User: What surface does this nanobody cover on its target, phosphopantetheine adenylyltransferase from Bdellovibrionales?

Target: MKTLVYAGSFDPITLGHLDIIKRASNLCDKLIVVVFNSQNKKYQFTTEQRLDFLKKSTENIKNIETDSSQLLLADYMNNNGHFCLVRGLRGAESIDLEESMFVTNKTLSDSLESIFLFASPKYRHISSSLVKELAPYPADLKNFVPLCVAEFLKK

Starting nanobody: EVQLVESGGGLVEAGGSLRLSCVASGLTRYIESMAWFRQVPGQEREFVSHIRWEGGSTYYADSVKGRFTISRDNAKNAMYLQMNELKPDDTAVYYCAASYSYSDRFYEEEKYKFWGQGTQVTVSS

A model of the two together, with the target as the first chain:
């Protein structure tokens, strides 16, 4: 059985994230989508809200499990016996950051591997940061985030 | 890294009540969820109840819903199971479990890394 782990803050989940989730789920028997909480980072949404958005956005995908953790990603992977991470690449500008993270994770756990999926062209411009910048305005965000997030942000 | 100690089990007549306690020690700051499972000799462990460490969201197996209440005292690193309207079918060894994760599969025993030694609950008719 092949298990992939897709980890992130998902603060909130975007259509870019959901695209990667859907594509990665076809590459494995089980995809675990993990909401991580860094000890020194503040989030727009609570862990429970982010998990709820994630669960609602993926409810029609059969091989998805959701999880959350405050551990370092490498420790989470080791503690659960997982070895393969999925990452999205939005373009050349993200490669240096993703390579740095890959090297860090590999240094912390030699058995870890990462696979990278390029973002689909229509989602390349979408990030949680962009969504948070747009949310205070009376814009409809249905083209940036899953419906459950867009509806939450209208209120 | 996390040690869990259950207490509060015992013998009780049908219709009675018991309160189980589970105290966590060690590296408890990373605990995301805790749960109660129970086991009758010769059978697999059965999910009873789950509580999320933050937010306090709770979930119950259908067989205990409405009769059992799970709760947590953050200051004491303790979890409780109030068991009311006990039936002979509730007779089992009750286990406290903890995880550094909050999985949507929280009813599966494989999702929990840390386990207590168990406390016997016996319900007589």
């Amino acid at each position: 059985m092949k298990t992939l782990v897709y980890a992130g803050s998902f603060d909130p989940i975007t259509l870019g994230h959901l695209d990667i989730i859907k594509r990665a789920s076809n590459l494995c028997d089980k995809l675990i989508v993990v909401v991580f909480n860094s000890q020194n980072k503040k989030y727009q949404f609570t862990t429970e809200q982010r998990l709820d958005f994630l669960k609602k956005s993926t409810e029609n995908i059969k091989n998805i499990e959701t999880d959350s953790s405050q551990l370092l990603l490498a420790d989470y992977m080791n503690n659960n016996g997982h070895f393969c991470l999925v990452r999205g690449l939005r373009g050349a500008e993200s490669i240096d950051l993703e390579e740095s993270m890959f090297v860090t994770n590999k240094t912390l756990s030699d058995s870890l591997e990462s696979i990278f999926l390029f973002a689909s062209p229509k989602y390349r411009h979408i990030s949680s940061s962009l969504v948070k910048e747009l949310a205070p305005y009376p814009a409809d965000l249905k083209n940036f985030v899953p419906l459950c997030v867009a509806e939450f942000l209208k209120k | 890294e996390v040690q869990l100690v259950e207490s509060g089990g015992g013998l009780v007549e049908a219709g009675g009540s018991l309160r189980l306690s589970c105290v966590a020690s060690g590296l408890t700051r990373y605990i995301e969820s805790m749960a109660w499972f129970r086991q009758v000799p010769g059978q697999e462990r059965e999910f009873v109840s789950h509580i999320r460490w933050e937010g306090g969201s709770t979930y119950y197996a259908d067989s205990v819903k409405g009769r059992f209440t799970i709760s947590r005292d953050n200051a004491k690193n303790a979890m409780y199971l109030q068991m009311n309207e006990l039936k002979p079918d509730d007779t089992a060894v009750y286990y406290c479990a903890a995880s550094y994760s909050y999985s949507d599969r929280f009813y599966e025993e494989e999702k929990y890394k840390f386990w207590g030694q168990g406390t016997q609950v016996t319900v007589s008719s």

Reply: It covers an exposed strand around target Glu65 to Ser68, the following loop with Gln70 and Leu71, and a helix bearing Thr47, Glu48 and Leu51. Numbering runs sequentially along each chain, without an antibody scheme. All structures and outcomes here are computed rather than measured.

User: Each step changes the running best and is compared with it. What does p.Ser101Gly + p.Arg105Thr do in CDR3?

Reply: The predicted effect is strongly negative. Binder Ser101 only grazes the target, while Arg105 forms a salt bridge with target Glu65. Threonine cannot supply that charge, but either change could explain why the variant has no reliable placement.

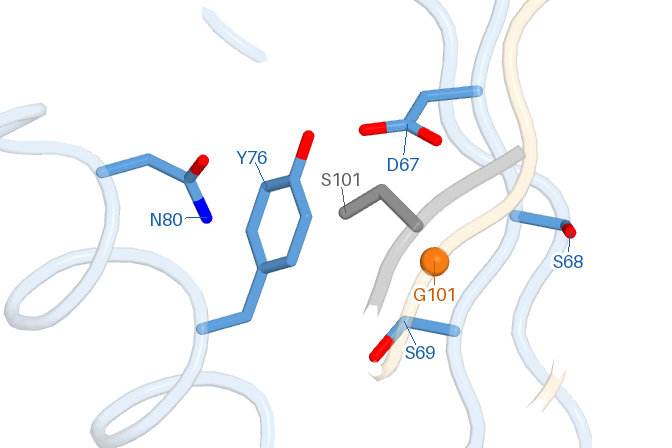
Binder p.Ser101Gly near target Asp67, Ser68 and Tyr76, with the old side chain gray, the new orange and target residues blue. Dashes in these pictures mark polar contacts in a single prediction; some don't hold up in repeat predictions, and the text doesn't count them.

User: And p.Gly55Ser + p.Tyr100Ser?

Reply: The pair has a large negative predicted effect, leaving the binding position uncertain. Binder Gly55 in CDR2 has no stable contact, whereas Tyr100 in CDR3 rests against target Leu71. Losing that ring may matter, though the changes cannot be separated.

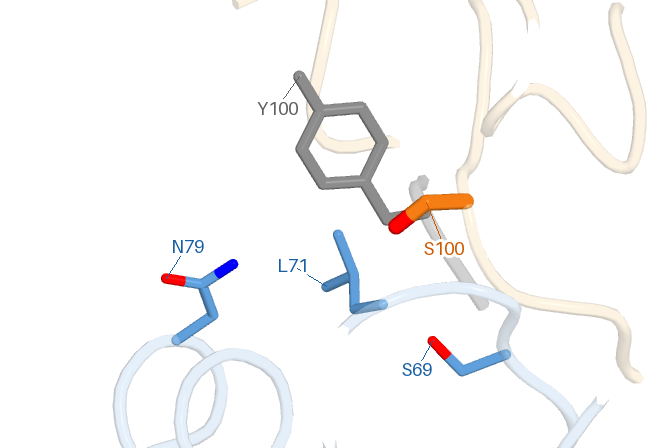
Binder p.Tyr100Ser beside target Ser69, Leu71 and Asn79.

User: What about p.Ser101Ile?

Reply: The predicted effect is positive, and this becomes the running best. Where serine hardly reaches, isoleucine packs against target Asp67, Leu71 and Tyr76, probably filling a partly hydrophobic gap. Binder Tyr102 and Ser103 lose their backbone hydrogen bonds to Asp67, but Ser103 gains a side-chain one.

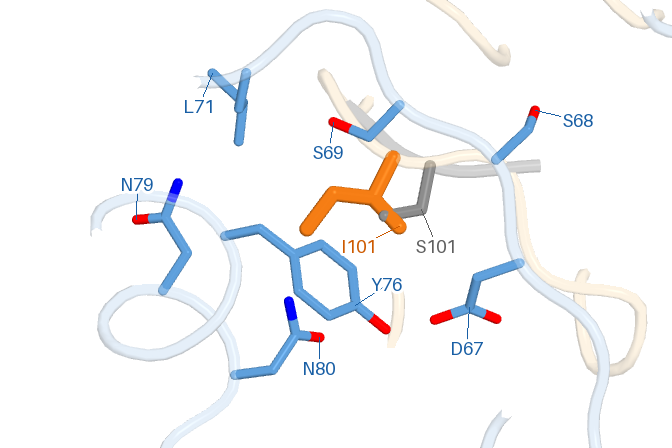
Binder p.Ser101Ile among target Asp67, Leu71 and Tyr76.

User: With Ile101 carried forward, what does p.Tyr102Glu do?

Reply: Its predicted effect is sharply negative. Binder Tyr102 lies against target Leu51 and shares a backbone hydrogen bond with Ser68; the variant has no dependable pose. A carboxylate presumably suits neither the leucine nor this acidic neighborhood.

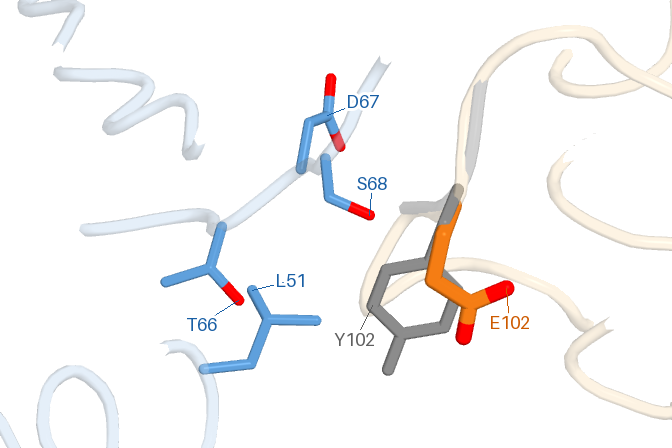
Binder p.Tyr102Glu near target Leu51, Asp67 and Ser68.

User: How does p.Arg105Tyr fare?

Reply: The predicted effect is very negative, and the placement becomes uncertain. Binder Arg105 pairs with target Glu65 and hydrogen-bonds to the backbone of Ile64. Tyrosine offers bulk without positive charge, which probably serves this spot poorly.

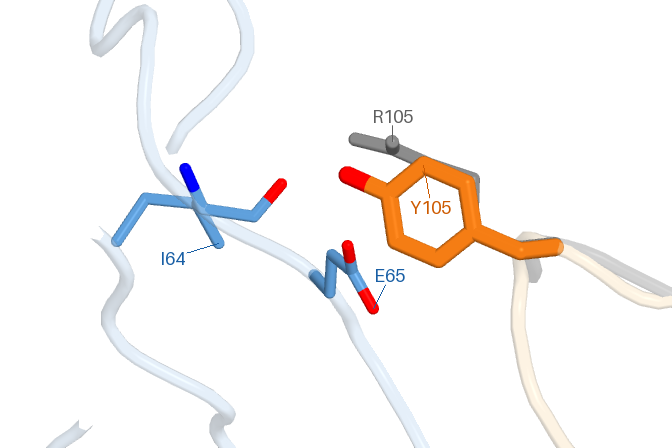
Binder p.Arg105Tyr, overlaid on the earlier pose, beside target Ile64 and Glu65.

User: And p.Tyr102His?

Reply: This has a negative predicted effect. Histidine keeps the backbone bond to target Ser68 but loses the packing on Leu51. Binder Glu32 and Arg52 gain contacts with target Ser68 and Glu48, respectively, apparently too little to replace the larger ring.

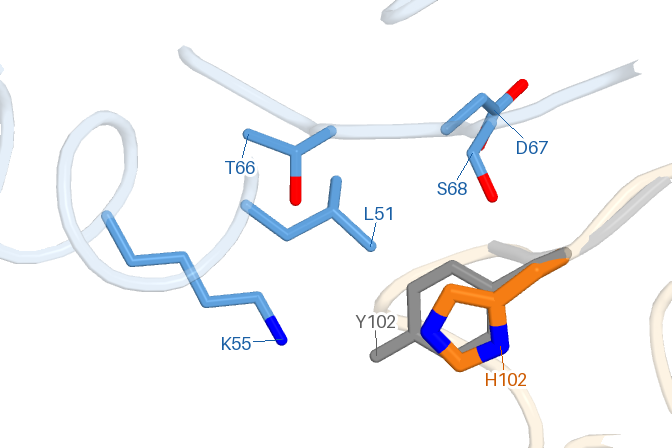
Binder p.Tyr102His near target Leu51, Lys55 and Ser68.

User: What about p.Tyr102Leu + p.Lys111His?

Reply: Together their predicted effect is heavily negative, with no trustworthy pose. The binder gives up both the ring on target Leu51 and the CDR3 lysine that bridges to Glu65, albeit near the like-charged target Lys30. Either loss could be responsible.

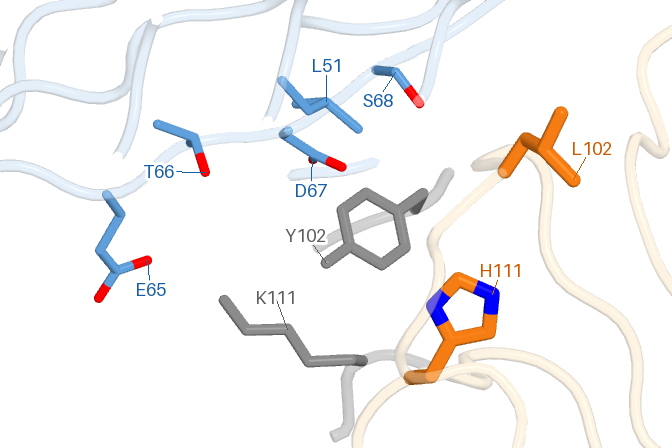
Binder p.Tyr102Leu + p.Lys111His with target Leu51, Glu65 and Ser68.

User: In CDR2, what does p.Arg52Val do?

Reply: The predicted effect is strongly negative. Binder Arg52 only brushes the target helix, and valine actually packs on Glu48, so the contacts don't explain this. Losing a polar, positive group near that acid is one possibility.

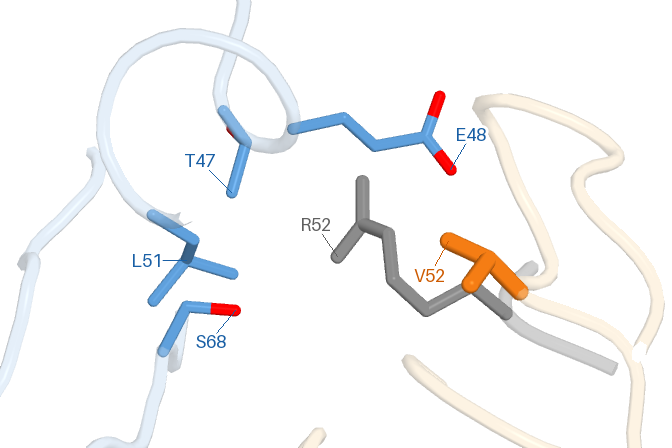
Binder p.Arg52Val facing target Thr47, Glu48 and Leu51.

User: And p.Asp104Trp in CDR3?

Reply: A large negative effect is predicted, with no settled placement. Although close to the like-charged target Glu65, binder Asp104 forms a salt bridge with Lys55 and hydrogen bonds with the Thr66 backbone. Tryptophan lacks the carboxylate and may crowd the strand.

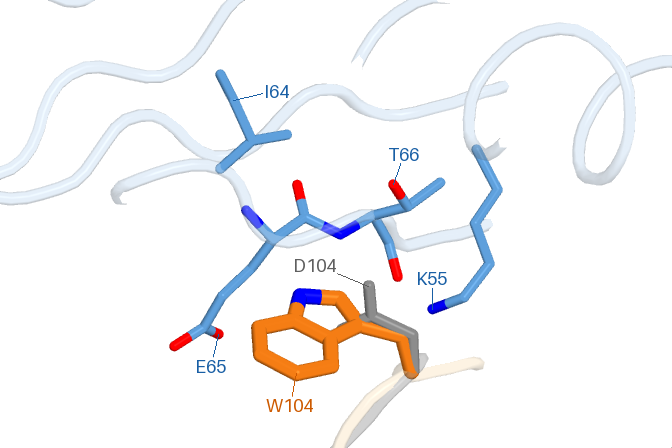
Binder p.Asp104Trp, overlaid on the earlier pose, near target Lys55, Glu65 and Thr66.

User: How about p.Tyr30Arg in CDR1?

Reply: Here the predicted effect is steeply negative. Binder Tyr30 rests on target Gln70, while the arginine variant cannot be placed reliably. A flat ring may fit this loop better than a flexible, charged chain.

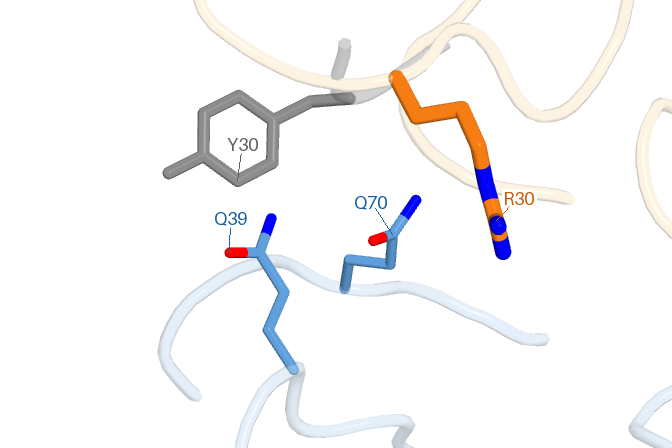
Binder p.Tyr30Arg, overlaid on the earlier pose, near target Gln39 and Gln70.

User: What does p.Arg52His + p.Ser57Arg do in CDR2?

Reply: The predicted effect is strongly positive, making this the running best. Binder His52 packs on target Thr47 and Glu48 and hydrogen-bonds to Glu48, where arginine made only glancing contact. Binder Arg57 replaces serine's hydrogen bond to Glu48 with packing, a backbone hydrogen bond, and salt bridges to target Glu48 and Asp52. Binder Glu32 also gains packing on target Gln70. Charge complementarity plausibly helps, but neither change can take the credit alone.

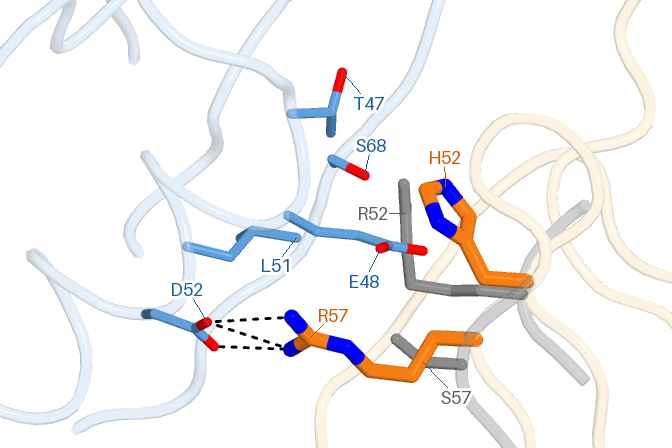
Binder p.Arg52His + p.Ser57Arg facing target Thr47, Glu48 and Asp52.

User: With those carried forward too, what about p.Arg57Pro + p.Tyr100Trp?

Reply: Their predicted effect is very negative, and no clear pose emerges. Proline removes the charge and backbone NH that the binder can offer target Glu48. Tryptophan enlarges the ring against target Leu71, and its share of the effect is unknown.

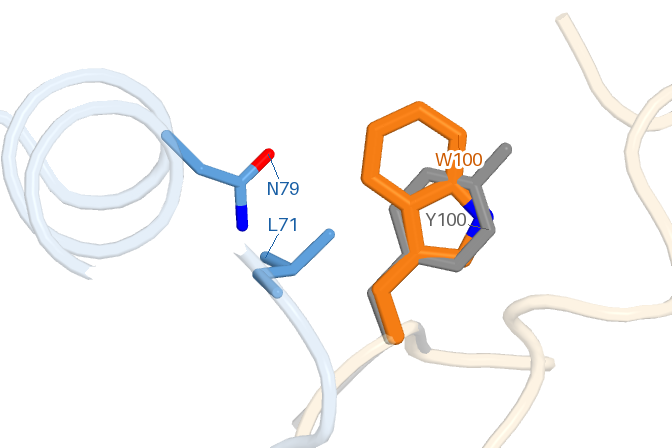
Binder p.Tyr100Trp, overlaid on the earlier pose, near target Leu71 and Asn79.

User: And p.His52Arg + p.Asp104Ser?

Reply: The predicted effect is again strongly negative, without a credible placement. The binder loses both the histidine bonded to target Glu48 and the aspartate side chain bonded to Thr66, so two anchors may be weakened at once.

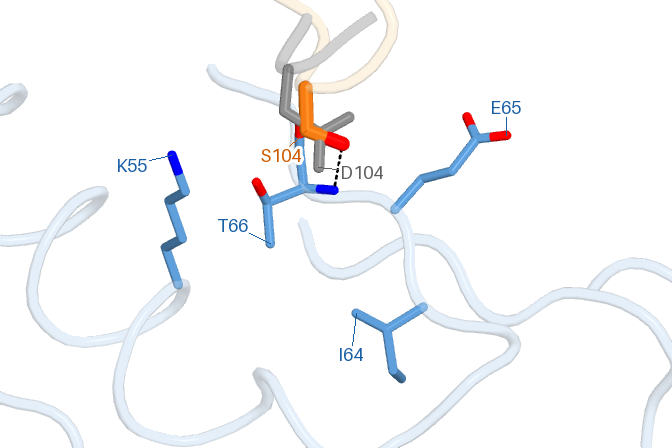
Binder p.Asp104Ser beside target Lys55, Glu65 and Thr66.

User: What does p.Arg29Ser + p.Tyr100Ala do?

Reply: The predicted effect is negative. In CDR1, binder Arg29 skims target Gln39 and Gln70, and serine skims only Gln70. Ala100 retains tyrosine's backbone bond to target Ser69 and its packing on Leu71, so the contacts offer little explanation.

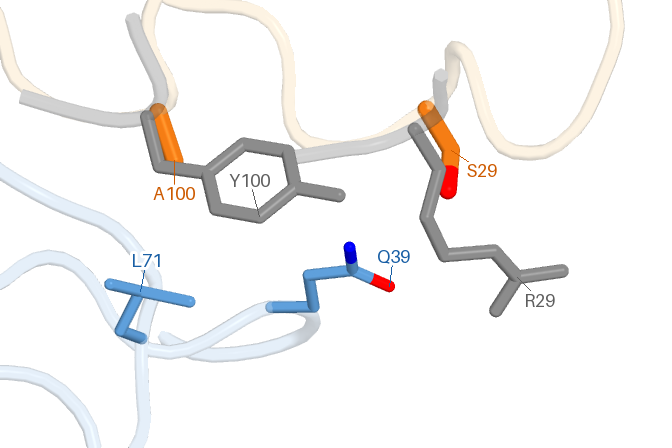
Binder p.Tyr100Ala + p.Arg29Ser near target Gln39 and Leu71.

User: How does p.Gly56Asn fare in CDR2?

Reply: It has a negative predicted effect. Glycine scarcely meets target Glu48, and asparagine adds a backbone hydrogen bond to it, but binder Glu32 loses its packing on target Gln70. The loop may need glycine's flexibility.

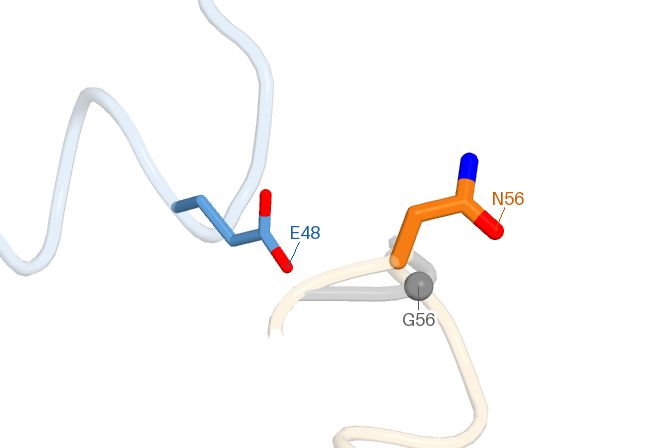
Binder p.Gly56Asn beside target Glu48.

User: And p.Tyr100Thr?

Reply: Negative is the predicted effect here too. Like tyrosine, threonine bonds through its backbone to target Ser69 and touches Leu71. The contacts leave the drop unexplained, though a smaller side chain may cover the leucine less fully.

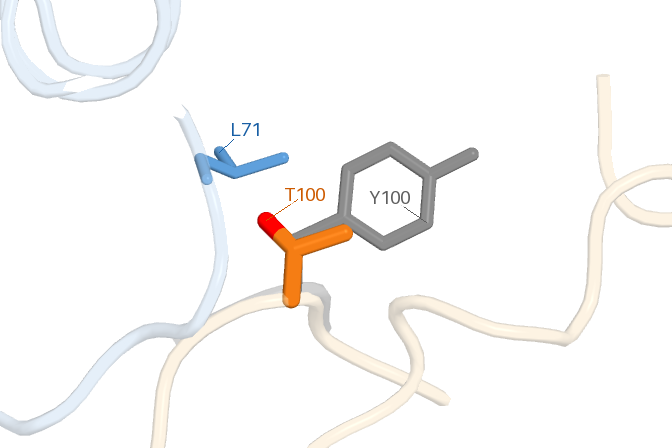
Binder p.Tyr100Thr against target Leu71.

User: What about p.Glu32Ile + p.Arg105Val?

Reply: The predicted effect is large and negative, with the pose left in doubt. Binder Glu32 in CDR1 packs on target Ser69 and Gln70 and hydrogen-bonds to Gln70; Arg105 lies against Glu65. Both replacements put hydrophobic groups against polar partners, and either may be costly.

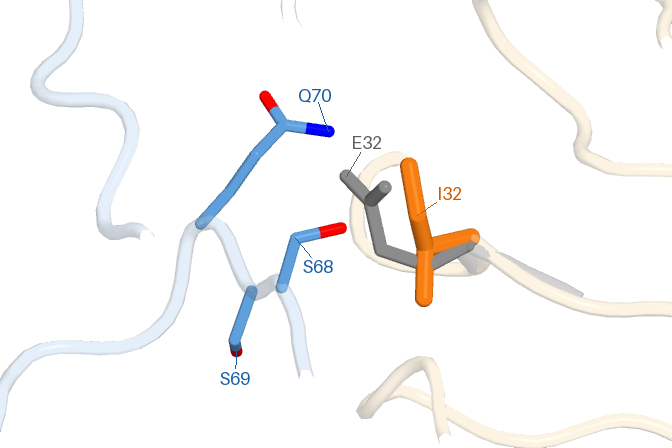
Binder p.Glu32Ile, overlaid on the earlier pose, near target Ser68, Ser69 and Gln70.

User: And p.Ser103Asp + p.Arg105His?

Reply: These give a strongly negative predicted effect and no firm placement. Binder Ser103 hydrogen-bonds to target Asp67, which aspartate would likely repel, while histidine removes most of the positive charge beside target Glu65. Their contributions cannot be separated.

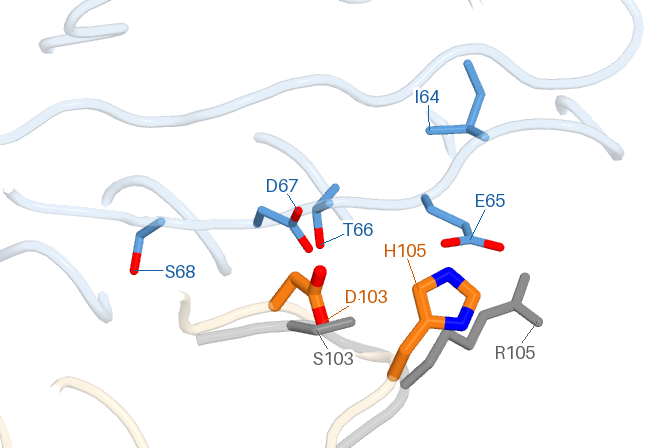
Binder p.Ser103Asp + p.Arg105His, overlaid on the earlier pose, along target Ile64 to Ser68.

User: Which design is best overall?

Reply: The one carrying p.Arg52His + p.Ser57Arg + p.Ser101Ile. Its predicted effect relative to the start is strongly positive, with moderate confidence in the modelled interface.

Final nanobody: EVQLVESGGGLVEAGGSLRLSCVASGLTRYIESMAWFRQVPGQEREFVSHIHWEGGRTYYADSVKGRFTISRDNAKNAMYLQMNELKPDDTAVYYCAASYIYSDRFYEEEKYKFWGQGTQVTVSS

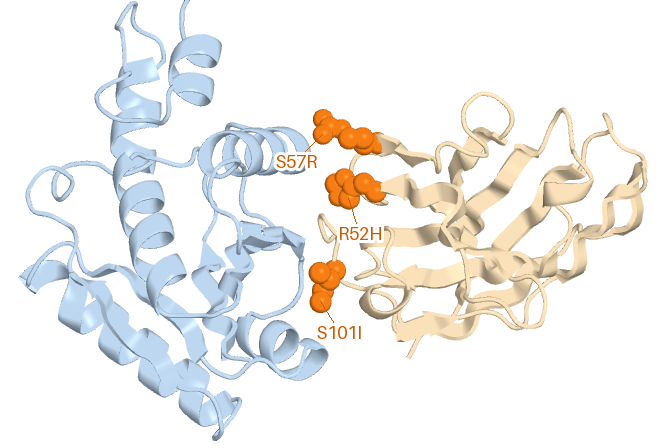
The final complex, with the target pale blue, the binder pale orange and side chains differing from the start as orange spheres.

User: So what does this target want from a binder?

Reply: At the acidic helix, the predictions favor binder His52 and Arg57 together, offering hydrogen bonds and positive charge to target Glu48 and Asp52, with glycine kept at binder position 56.

Along the strand, they favor backbone pairing through binder Tyr102 and Asp104, with the aspartate also bonding to target Thr66. Binder Ser103 supplies a hydroxyl to target Asp67, and Arg105 and Lys111 put positive charge near target Glu65.

For packing, they favor hydrophobic Ile101 against target Tyr76 and tyrosines at binder positions 30, 100 and 102, covering target Gln70, Leu71 and Leu51. Polar binder Glu32 adds a hydrogen bond to Gln70. Support for Glu32, Ser103 and Lys111 rests only on contacts and paired changes.

The predictions disfavor replacing those tyrosines with smaller or charged residues, adding acid near the target's acids, removing Arg105's charge, and putting valine at binder position 52 or a bulky ring at 104.